# An antibody Fv against a bacterial molybdopterin synthase sulfur carrier subunit

The starting design is an antibody Fv modelled against the sulfur carrier subunit of bacterial molybdopterin synthase, where it covers a largely helical face and the adjoining loops.

Target sequence: MSIHVKLFAAFREIVGTGELDFPTEQARTVGELWGRLLARHPDLNAHVPSAAVNRMYAPLDQPLRAGDEVAFLPPVSGG

Starting design: VH: EVQLVESGAEVKKPGSSVKVSCMASGGSIRRYFISWVRQAPGQGLEWMGGIFPFIGTTNYAQKFQGRVTITADASTSTVYMELSSLRSEDTAVYYCAREVDLSPDPSGSPALGVWGQGTTVTVSS VL: QSALTQPASLSGSPGQSITISCSGSSSDLGDDNYVSWYQQHPGKAPKLIIYDDSKRPSGVSDRLSGSKSGTTASLTISGLQAEDEADYYCSSFALGNRYVFGGGTKLTVL

Predicted complex (target, then binder):
Amino acid sequence: MSIHVKLFAAFREIVGTGELDFPTEQARTVGELWGRLLARHPDLNAHVPSAAVNRMYAPLDQPLRAGDEVAFLPPVSGG
Amino acid sequence: EVQLVESGAEVKKPGSSVKVSCMASGGSIRRYFISWVRQAPGQGLEWMGGIFPFIGTTNYAQKFQGRVTITADASTSTVYMELSSLRSEDTAVYYCAREVDLSPDPSGSPALGVWGQGTTVTVSS
Amino acid sequence: QSALTQPASLSGSPGQSITISCSGSSSDLGDDNYVSWYQQHPGKAPKLIIYDDSKRPSGVSDRLSGSKSGTTASLTISGLQAEDEADYYCSSFALGNRYVFGGGTKLTVL
């Protein structure tokens, strides 16, 4: 069972793809999914993401289910 | 390379609590799930729980739910495990363990790749 | 008491191959579980020797190999040496970010 992950902008560049499937058993929430990506892609550690689940803004504690689409975007630079 | 250094041995009375620390040197713990695993004398390994230090989210084995608390301080690269209401059967060596670095193998699965030296906790009346 | 079942002890002679089995339920050791193996010498912390069912971490000898079929995982050690004498634990990474361990196997090299 998997989560469909979409990565944009700098995150896509760091990971080397804009899309990947992630096993649902390894992350119960949006925040845990990001943590699992950090373990695999160290350069993401310099960033705080914005996230959406099924095209709707999601906080880090949002639960995930199999088949969910999770998008991570870098925050908009204030400057 | 990364080392996990645990706090020193403890001798405790039944009914008290113990708090063991686990400090990473040579690297950060922020990117990894950190687990606590114990081993009673002459017995096998028993997973107690773990934490994602980035977000503070914990998961505990059902056996320890309500008695164990795991916390992290990312600024000092330290994770803590506190076990309350101690009994003689809690006498064990307590290990912290960090998951493997999957950056060289992003398709790989979680496993406990780096271990502390262990902290002996003795509970005696 | 352990979620995963291992033989309590095994023995072999130098130069032989030995296989340590690890079995569990389909929820503890099935298609959605990932197996790892740990070696522990007396008085030492466990050391990861196999992860993701069959992968070896850097620095682990190619004499050690892992496999999984159905609800059984196996660790094979070929060309047994005296330093292989240790306790061996299988572990499964299970749904909900939890680990379960086997009861351990004491391997004696005679």
């Amino acid at each position: 069972m998997s989560i469909h992950v979409k990565l944009f902008a700098a995150f896509r560049e760091i990971v080397g793809t804009g899309e990947l499937d992630f096993p649902t058993e390894q992350a119960r929430t949006v925040g845990e999914l990001w943590g699992r990506l950090l373990a695999r892609h160290p350069d993401l550690n310099a960033h705080v993401p914005s996230a959406a689940v099924n095209r709707m803004y999601a906080p880090l504690d949002q639960p995930l289910r199999a088949g969910d689409e999770v998008a991570f975007l870098p925050p908009v630079s204030g400057g | 390379e990364v080392q996990l250094v645990e706090s020193g041995a403890e001798v405790k009375k039944p009914g008290s609590s113990v708090k063991v620390s686990c400090m990473a040197s040579g690297g950060s713990i922020r990117r990894y799930f950190i687990s606590w695993v114990r081993q009673a004398p002459g017995q096998g390994l028993e997973w107690m729980g773990g934490i994602f230090p980035f977000i503070g989210t914990t998961n505990y084995a059902q056996k320890f739910q309500g008695r164990v608390t795991i916390t992290a301080d990312a600024s000092t690269s330290t994770v803590y495990m506190e076990l309350s209401s101690l009994r003689s059967e809690d006498t064990a060596v307590y290990y912290c363990a960090r998951e493997v670095d999957l950056s060289p193998d992003p398709s790989g699965s979680p496993a406990l790749g780096v271990w502390g030296q262990g902290t002996t906790v003795t509970v005696s009346s | 008491q352990s979620a995963l079942t291992q033989p309590a002890s095994l023995s072999g002679s130098p130069g032989q191959s030995i296989t340590i089995s690890c079995s569990g339920s389909s929820s503890d050791l099935g298609d959605d579980n990932y197996v790892s193996w740990y070696q522990q010498h007396p008085g030492k912390a466990p050391k990861l020797i196999i992860y993701d069912d069959s992968k070896r971490p850097s620095g682990v000898s190619d004499r050690l190999s892992g496999s999984k079929s159905g609800t059984t995982a196996s660790l094979t050690i070929s060309g047994l040496q005296a330093e292989d004498e240790a306790d061996y634990y299988c572990s499964s990474f299970a749904l909900g970010n939890r680990y379960v361990f086997g009861g351990g196997t004491k391997l004696t090299v005679l």

Residues are numbered sequentially along each chain, not by an antibody scheme. Every structure and binding effect described here is computed, and none is measured.

Heavy-chain CDR-H1 reaches the target from Leu38 to Asn45, while CDR-H2 lies along Arg28 and the helix beginning at Gly31. CDR-H3 meets the target's Arg36 with a salt bridge from heavy-chain Glu99, and its Arg40 with backbone hydrogen bonds. The light chain gathers around the target's Glu25 and Gln26. Each trial is compared with the baseline, the best design up to that point.

## Heavy-chain Pro110→Tyr

Pro110, in CDR-H3, rests against the target's Gln26 and Arg36. With tyrosine here, predicted binding is much weaker. No reliable pose emerges, so the new contacts are unknown. The larger ring may not fit, or the loop may need proline's rigidity.

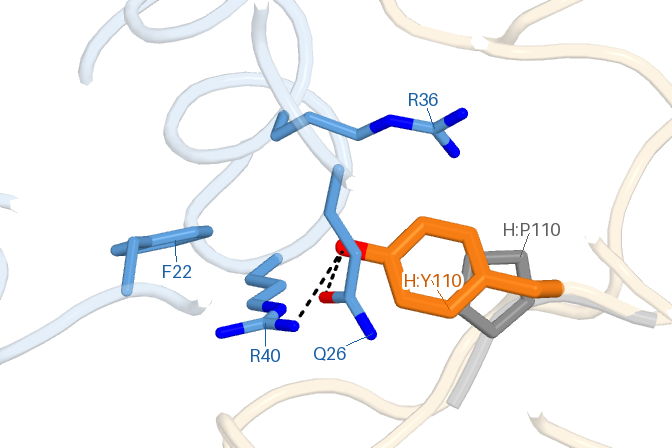
Heavy-chain Pro110→Tyr near target Gln26, Arg36 and Arg40, with the old side chain gray, the new one orange and target residues blue. Here and below, any dashes link polar atoms that lie close in one sampled model; the description keeps to bonds found in a majority of the models.

## Heavy-chain Ile55→Arg

Ile55 of CDR-H2 lies against the target's Gly31 and Glu32. The swap is predicted to be damaging, and the complex cannot be placed with confidence. Although arginine could pair with glutamate, a compact nonpolar group probably suits the flat surface at Gly31 better.

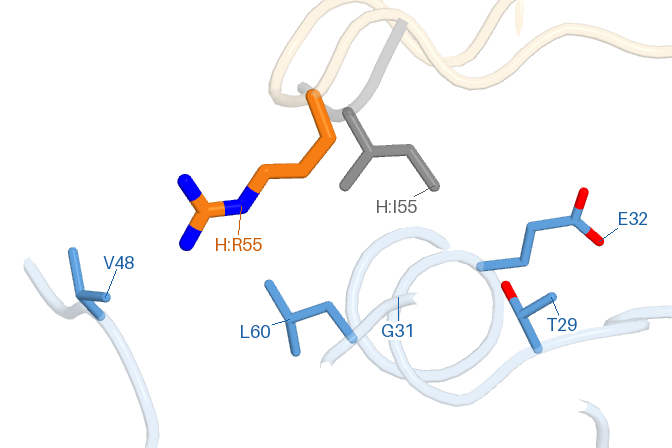
Heavy-chain Ile55→Arg with target Thr29, Gly31 and Glu32.

## Heavy-chain Leu102→Gly

Leu102, in CDR-H3, packs against the target's Arg40. Predicted affinity decreases sharply with glycine, and the pose is uncertain. Removing the side chain presumably gives up that packing and loosens the loop.

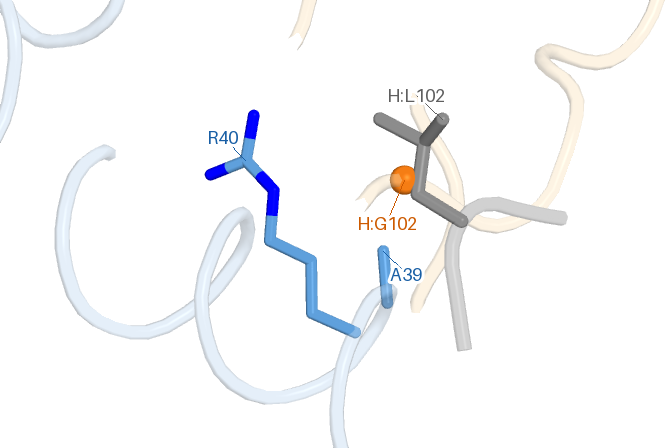
Heavy-chain Leu102→Gly with target Ala39 and Arg40.

## Heavy-chain Thr57→Ser

Thr57, in CDR-H2, only grazes the target's Arg28 and Glu32. With serine the modelled interaction gets stronger, and this design becomes the baseline. Ser57 hydrogen-bonds to both residues and packs against Glu32, while light-chain Gly96 gains a backbone hydrogen bond with the target's Glu25. Losing the methyl group probably frees the hydroxyl to face its charged partners.

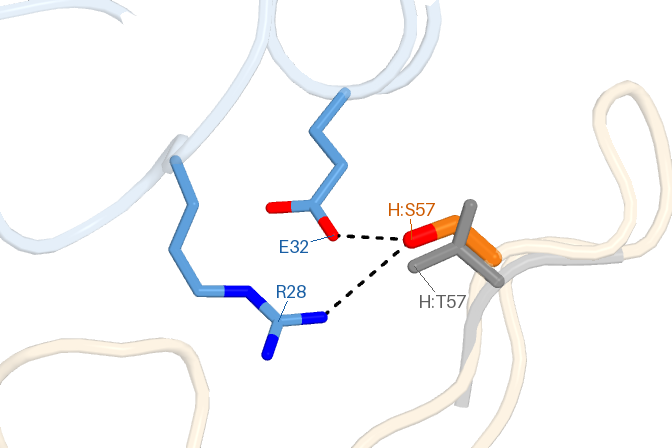
Heavy-chain Thr57→Ser with target Arg28 and Glu32.

## Heavy-chain Asp101→Ile

Asp101 of CDR-H3 makes only marginal contact with the target's Ala39. The isoleucine variant is inferior by the score. Ile101 packs against the target's Ala39 and Arg40, and heavy-chain Pro106 and Gly108 gain backbone hydrogen bonds to the target's Gln26. However, heavy-chain Leu102 loses its hold on Ala39 and Arg40, and Ser103 leaves the target's Pro42. The loop appears to shift, giving up more than it gains.

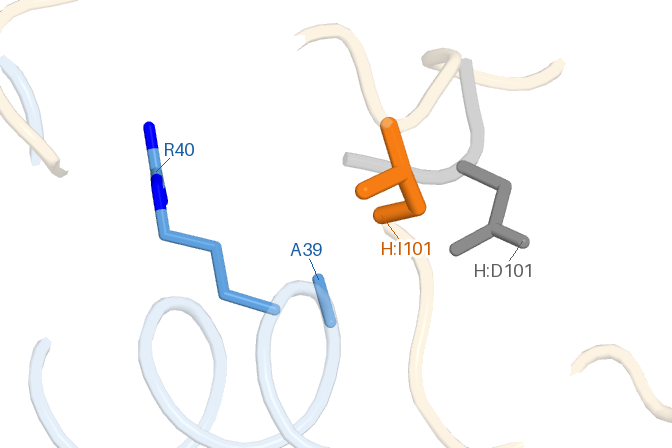
Heavy-chain Asp101→Ile with target Ala39 and Arg40.

## Heavy-chain Leu102→Ile

In the baseline, Leu102 packs against the target's Arg40 and shares a backbone hydrogen bond with Ala39. Its isomer is predicted to be severely damaging. Ile102 still touches Arg40, but both it and heavy-chain Arg31 lose their backbone-to-backbone bonds with Ala39. Branching next to the main chain may disturb the loop, suggesting that shape matters as well as hydrophobicity.

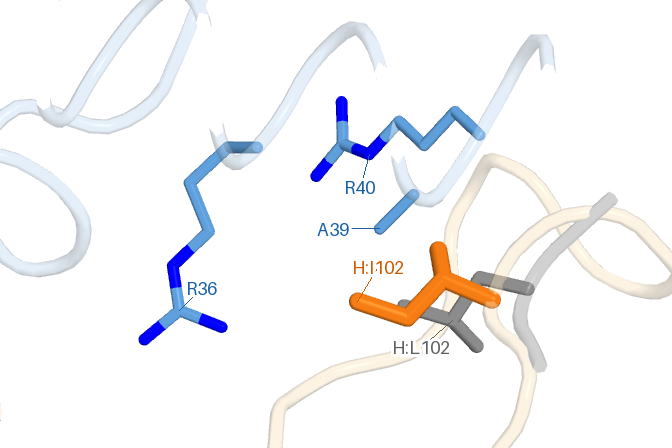
Heavy-chain Leu102→Ile with target Arg36, Ala39 and Arg40.

## Light-chain Leu95→Val

Leu95, in CDR-L3, sits against the target's Glu25. Predicted affinity increases with valine, which joins Ser57 in the baseline. Val95 touches the same residue, so the contacts do not explain the gain. A shorter nonpolar group may simply sit more easily beside the glutamate.

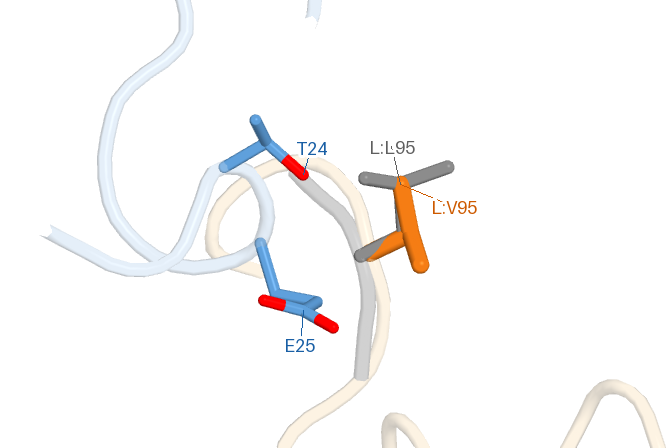
Light-chain Leu95→Val with target Thr24 and Glu25.

## Heavy-chain Phe52→His

Phe52 of CDR-H2 spans the target's Glu32, Gly35 and Arg36. With histidine the modelled interaction gets far weaker. His52 keeps only Gly35, and heavy-chain Ser57 loses Glu32, although the light chain picks up contacts from target Gln26 to Arg28. The smaller, polar ring seems unable to cover the helix as phenylalanine does.

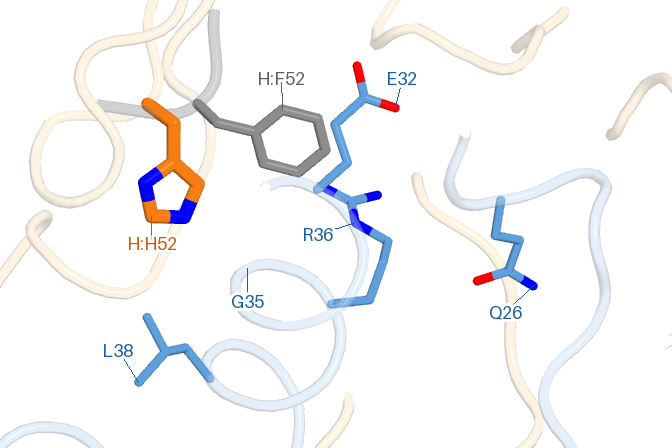
Heavy-chain Phe52→His with target Glu32, Gly35 and Arg36.

## Heavy-chain Arg31→Thr

Arg31, in CDR-H1, hydrogen-bonds to the target backbone at Leu38 and Ala39 and packs against Leu38, Pro42 and Asn45. Predicted binding is weaker with threonine. Thr31 still touches Leu38 and Asn45, but the hydrogen bonds and the Pro42 contact disappear. Arginine's reach and positive charge likely suit the carbonyls exposed at the end of this helix.

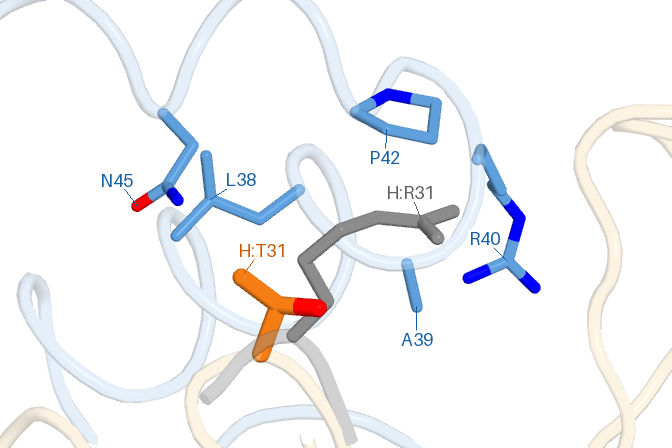
Heavy-chain Arg31→Thr with target Leu38, Ala39, Pro42 and Asn45.

## Heavy-chain Ser103→Asn

Ser103, in CDR-H3, lies against the target's Pro42. The asparagine variant is markedly inferior by the score. Asn103 keeps that contact and adds Arg40, but neighbouring Leu102 loses its backbone bond to the target's Ala39. The extra bulk may push the loop out of position.

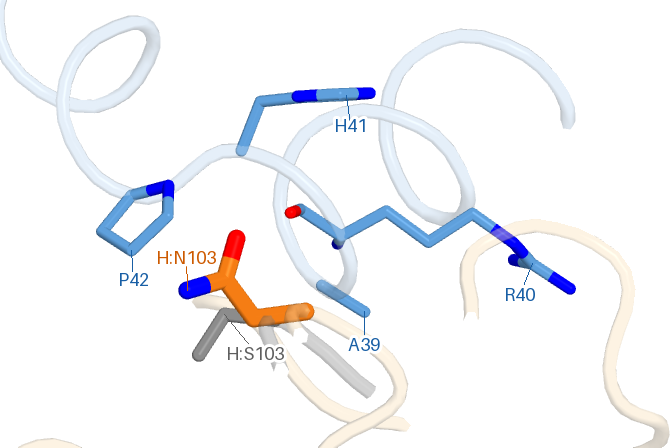
Heavy-chain Ser103→Asn with target Ala39, Arg40, His41 and Pro42.

## Light-chain Tyr34→Gly

Tyr34 of CDR-L1 leans on the target's Glu25. Glycine brings a large decrease in predicted affinity. It makes no lasting contact, and the heavy chain loses interactions with the target's Arg36, Ala39 and Asn45. The ring may therefore help steady the whole Fv on the target.

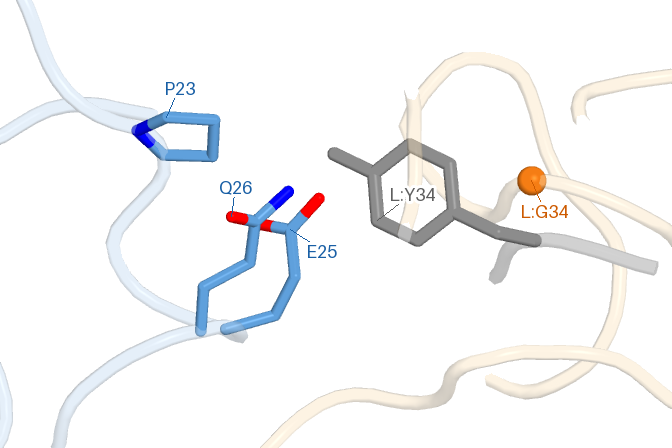
Light-chain Tyr34→Gly with target Pro23, Glu25 and Gln26.

## Light-chain Phe93→Tyr

Phe93, in CDR-L3, packs against the target's Gln26. Adding a hydroxyl is predicted to be highly damaging. Tyr93 keeps the packing and even hydrogen-bonds to the target's Arg36, so the contacts alone do not account for the loss. The hydroxyl might crowd an arginine already engaged by heavy-chain Glu99 and light-chain Asn97.

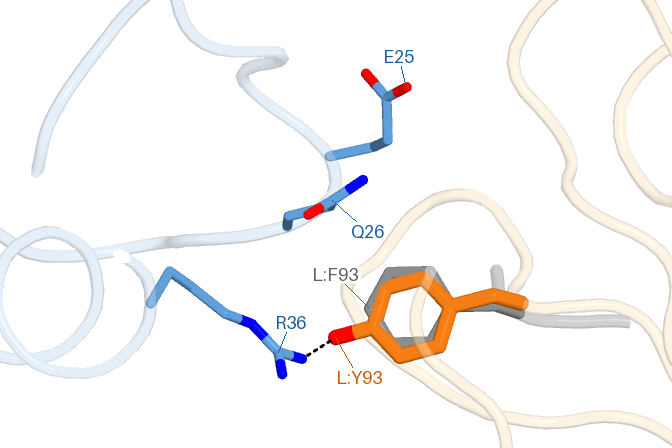
Light-chain Phe93→Tyr with target Glu25, Gln26 and Arg36.

## Light-chain Ala94→Leu

Ala94 of CDR-L3 just brushes the target's Glu25. The swap is predicted to be advantageous and is carried into the baseline. Leu94 remains just as peripheral, and heavy-chain Phe54 loses its contact with the target's Leu38. Nothing at the interface explains the gain, which could come from support within the antibody.

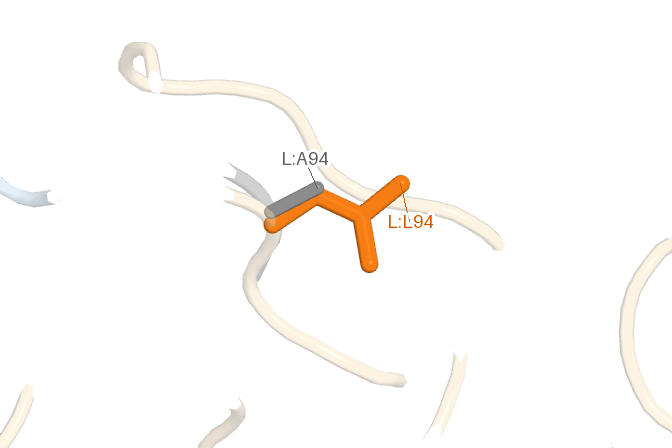
Light-chain Ala94→Leu, with no target residue near enough to draw.

## Heavy-chain Ser103→Asp

Ser103 still rests on the target's Pro42. With aspartate, predicted binding is far weaker. Asp103 leaves Pro42 and only skims the target's Arg40, forming no salt bridge. Together with the asparagine result, this suggests that the position needs a small side chain.

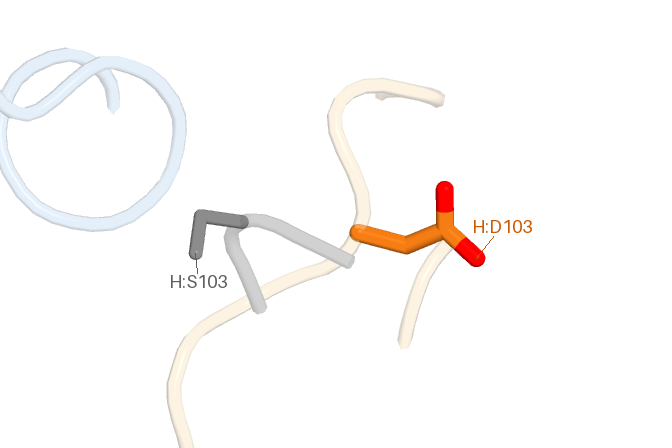
Heavy-chain Ser103→Asp, with the old binder laid onto the new pose and no target residue near enough to draw.

## Heavy-chain Leu102→Trp

Leu102 continues to pack against the target's Arg40 and bond to the Ala39 backbone. The modelled interaction gets weaker with tryptophan, though the setback is smaller than for glycine or isoleucine. Trp102 hardly reaches either residue, and heavy-chain Pro110 loses the target's Arg36. Leucine's particular size and branching appear to seat this loop best.

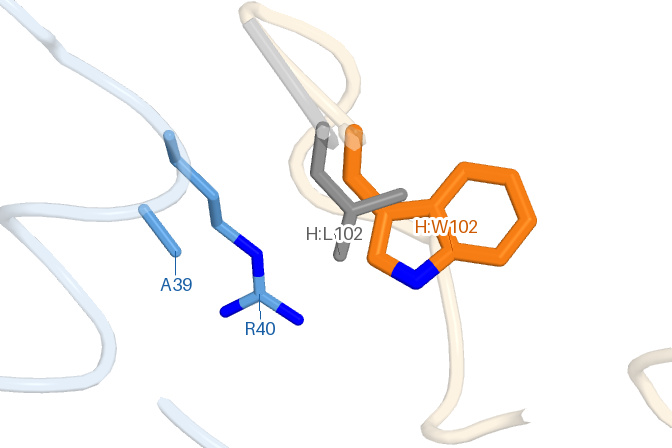
Heavy-chain Leu102→Trp with target Ala39 and Arg40.

## Heavy-chain Phe52→Arg

Phe52 covers the target's Glu32, Gly35 and Arg36. Predicted affinity decreases steeply with arginine, and no dependable pose is found. Repulsion from Arg36 may contribute, but the shared lesson with histidine seems to be that this patch favors a nonpolar ring.

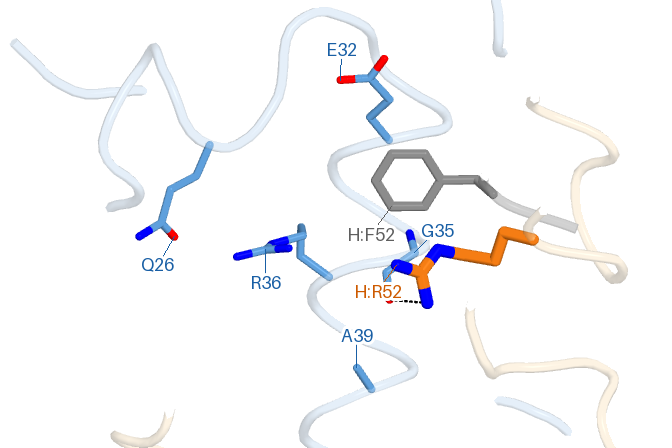
Heavy-chain Phe52→Arg with target Glu32, Gly35 and Arg36.

## Light-chain Phe93→Asn

Phe93 again starts against the target's Gln26. The asparagine variant is greatly inferior by the score. Asn93 scarcely meets Gln26, and a new contact there from light-chain Asn97 does not compensate. Since tyrosine also fares poorly, the site probably needs a ring without a polar tip.

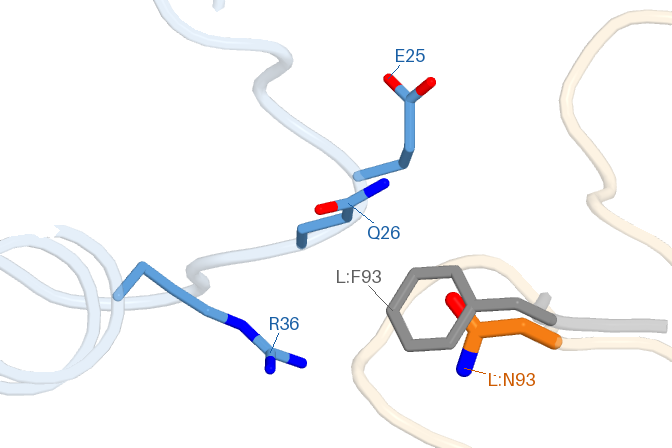
Light-chain Phe93→Asn with target Glu25, Gln26 and Arg36.

## The final design

The best design combines heavy-chain Thr57→Ser with light-chain Leu95→Val and Ala94→Leu. Its predicted binding is much stronger than that of the starting design, although the modelled interface is only moderately confident.

Final design: VH: EVQLVESGAEVKKPGSSVKVSCMASGGSIRRYFISWVRQAPGQGLEWMGGIFPFIGSTNYAQKFQGRVTITADASTSTVYMELSSLRSEDTAVYYCAREVDLSPDPSGSPALGVWGQGTTVTVSS VL: QSALTQPASLSGSPGQSITISCSGSSSDLGDDNYVSWYQQHPGKAPKLIIYDDSKRPSGVSDRLSGSKSGTTASLTISGLQAEDEADYYCSSFLVGNRYVFGGGTKLTVL

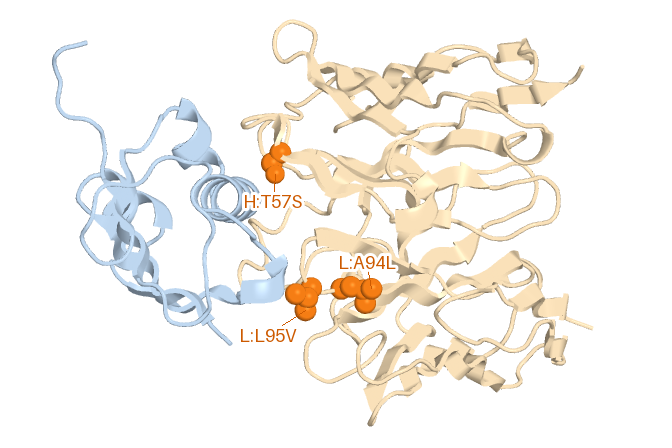
The whole final complex, with the target pale blue, the binder pale orange and the side chains that differ from the start as orange spheres.

## What the predictions favor on this target

Along the target helix from Gly31 to Arg36, the predictions favor nonpolar cover from heavy-chain Phe52 and Ile55, with a small hydroxyl at heavy-chain Ser57 bridging the target's Arg28 and Glu32. Around the helix end, from Leu38 to Pro42, they favor a long hydrogen-bond donor at heavy-chain Arg31, leucine at heavy-chain 102 and a small residue at 103. Heavy-chain Pro110 is worth keeping against the target's Gln26 and Arg36. Heavy-chain Glu99 and light-chain Asn97 also hold Arg36, though neither is tested.

At the target's Glu25 and Gln26, the preferred light-chain residues are the aromatic Tyr34 and Phe93 and the compact Val95. Leucine is favored at light-chain 94 despite its minimal contact.

The predictions argue against adding charge just because an opposite charge is nearby, replacing the phenylalanines at heavy-chain 52 or light-chain 93 with more polar residues, and reshaping CDR-H3. Extra contacts are a poor guide on their own, especially when they come at the cost of the backbone hydrogen bonds to the target's Ala39.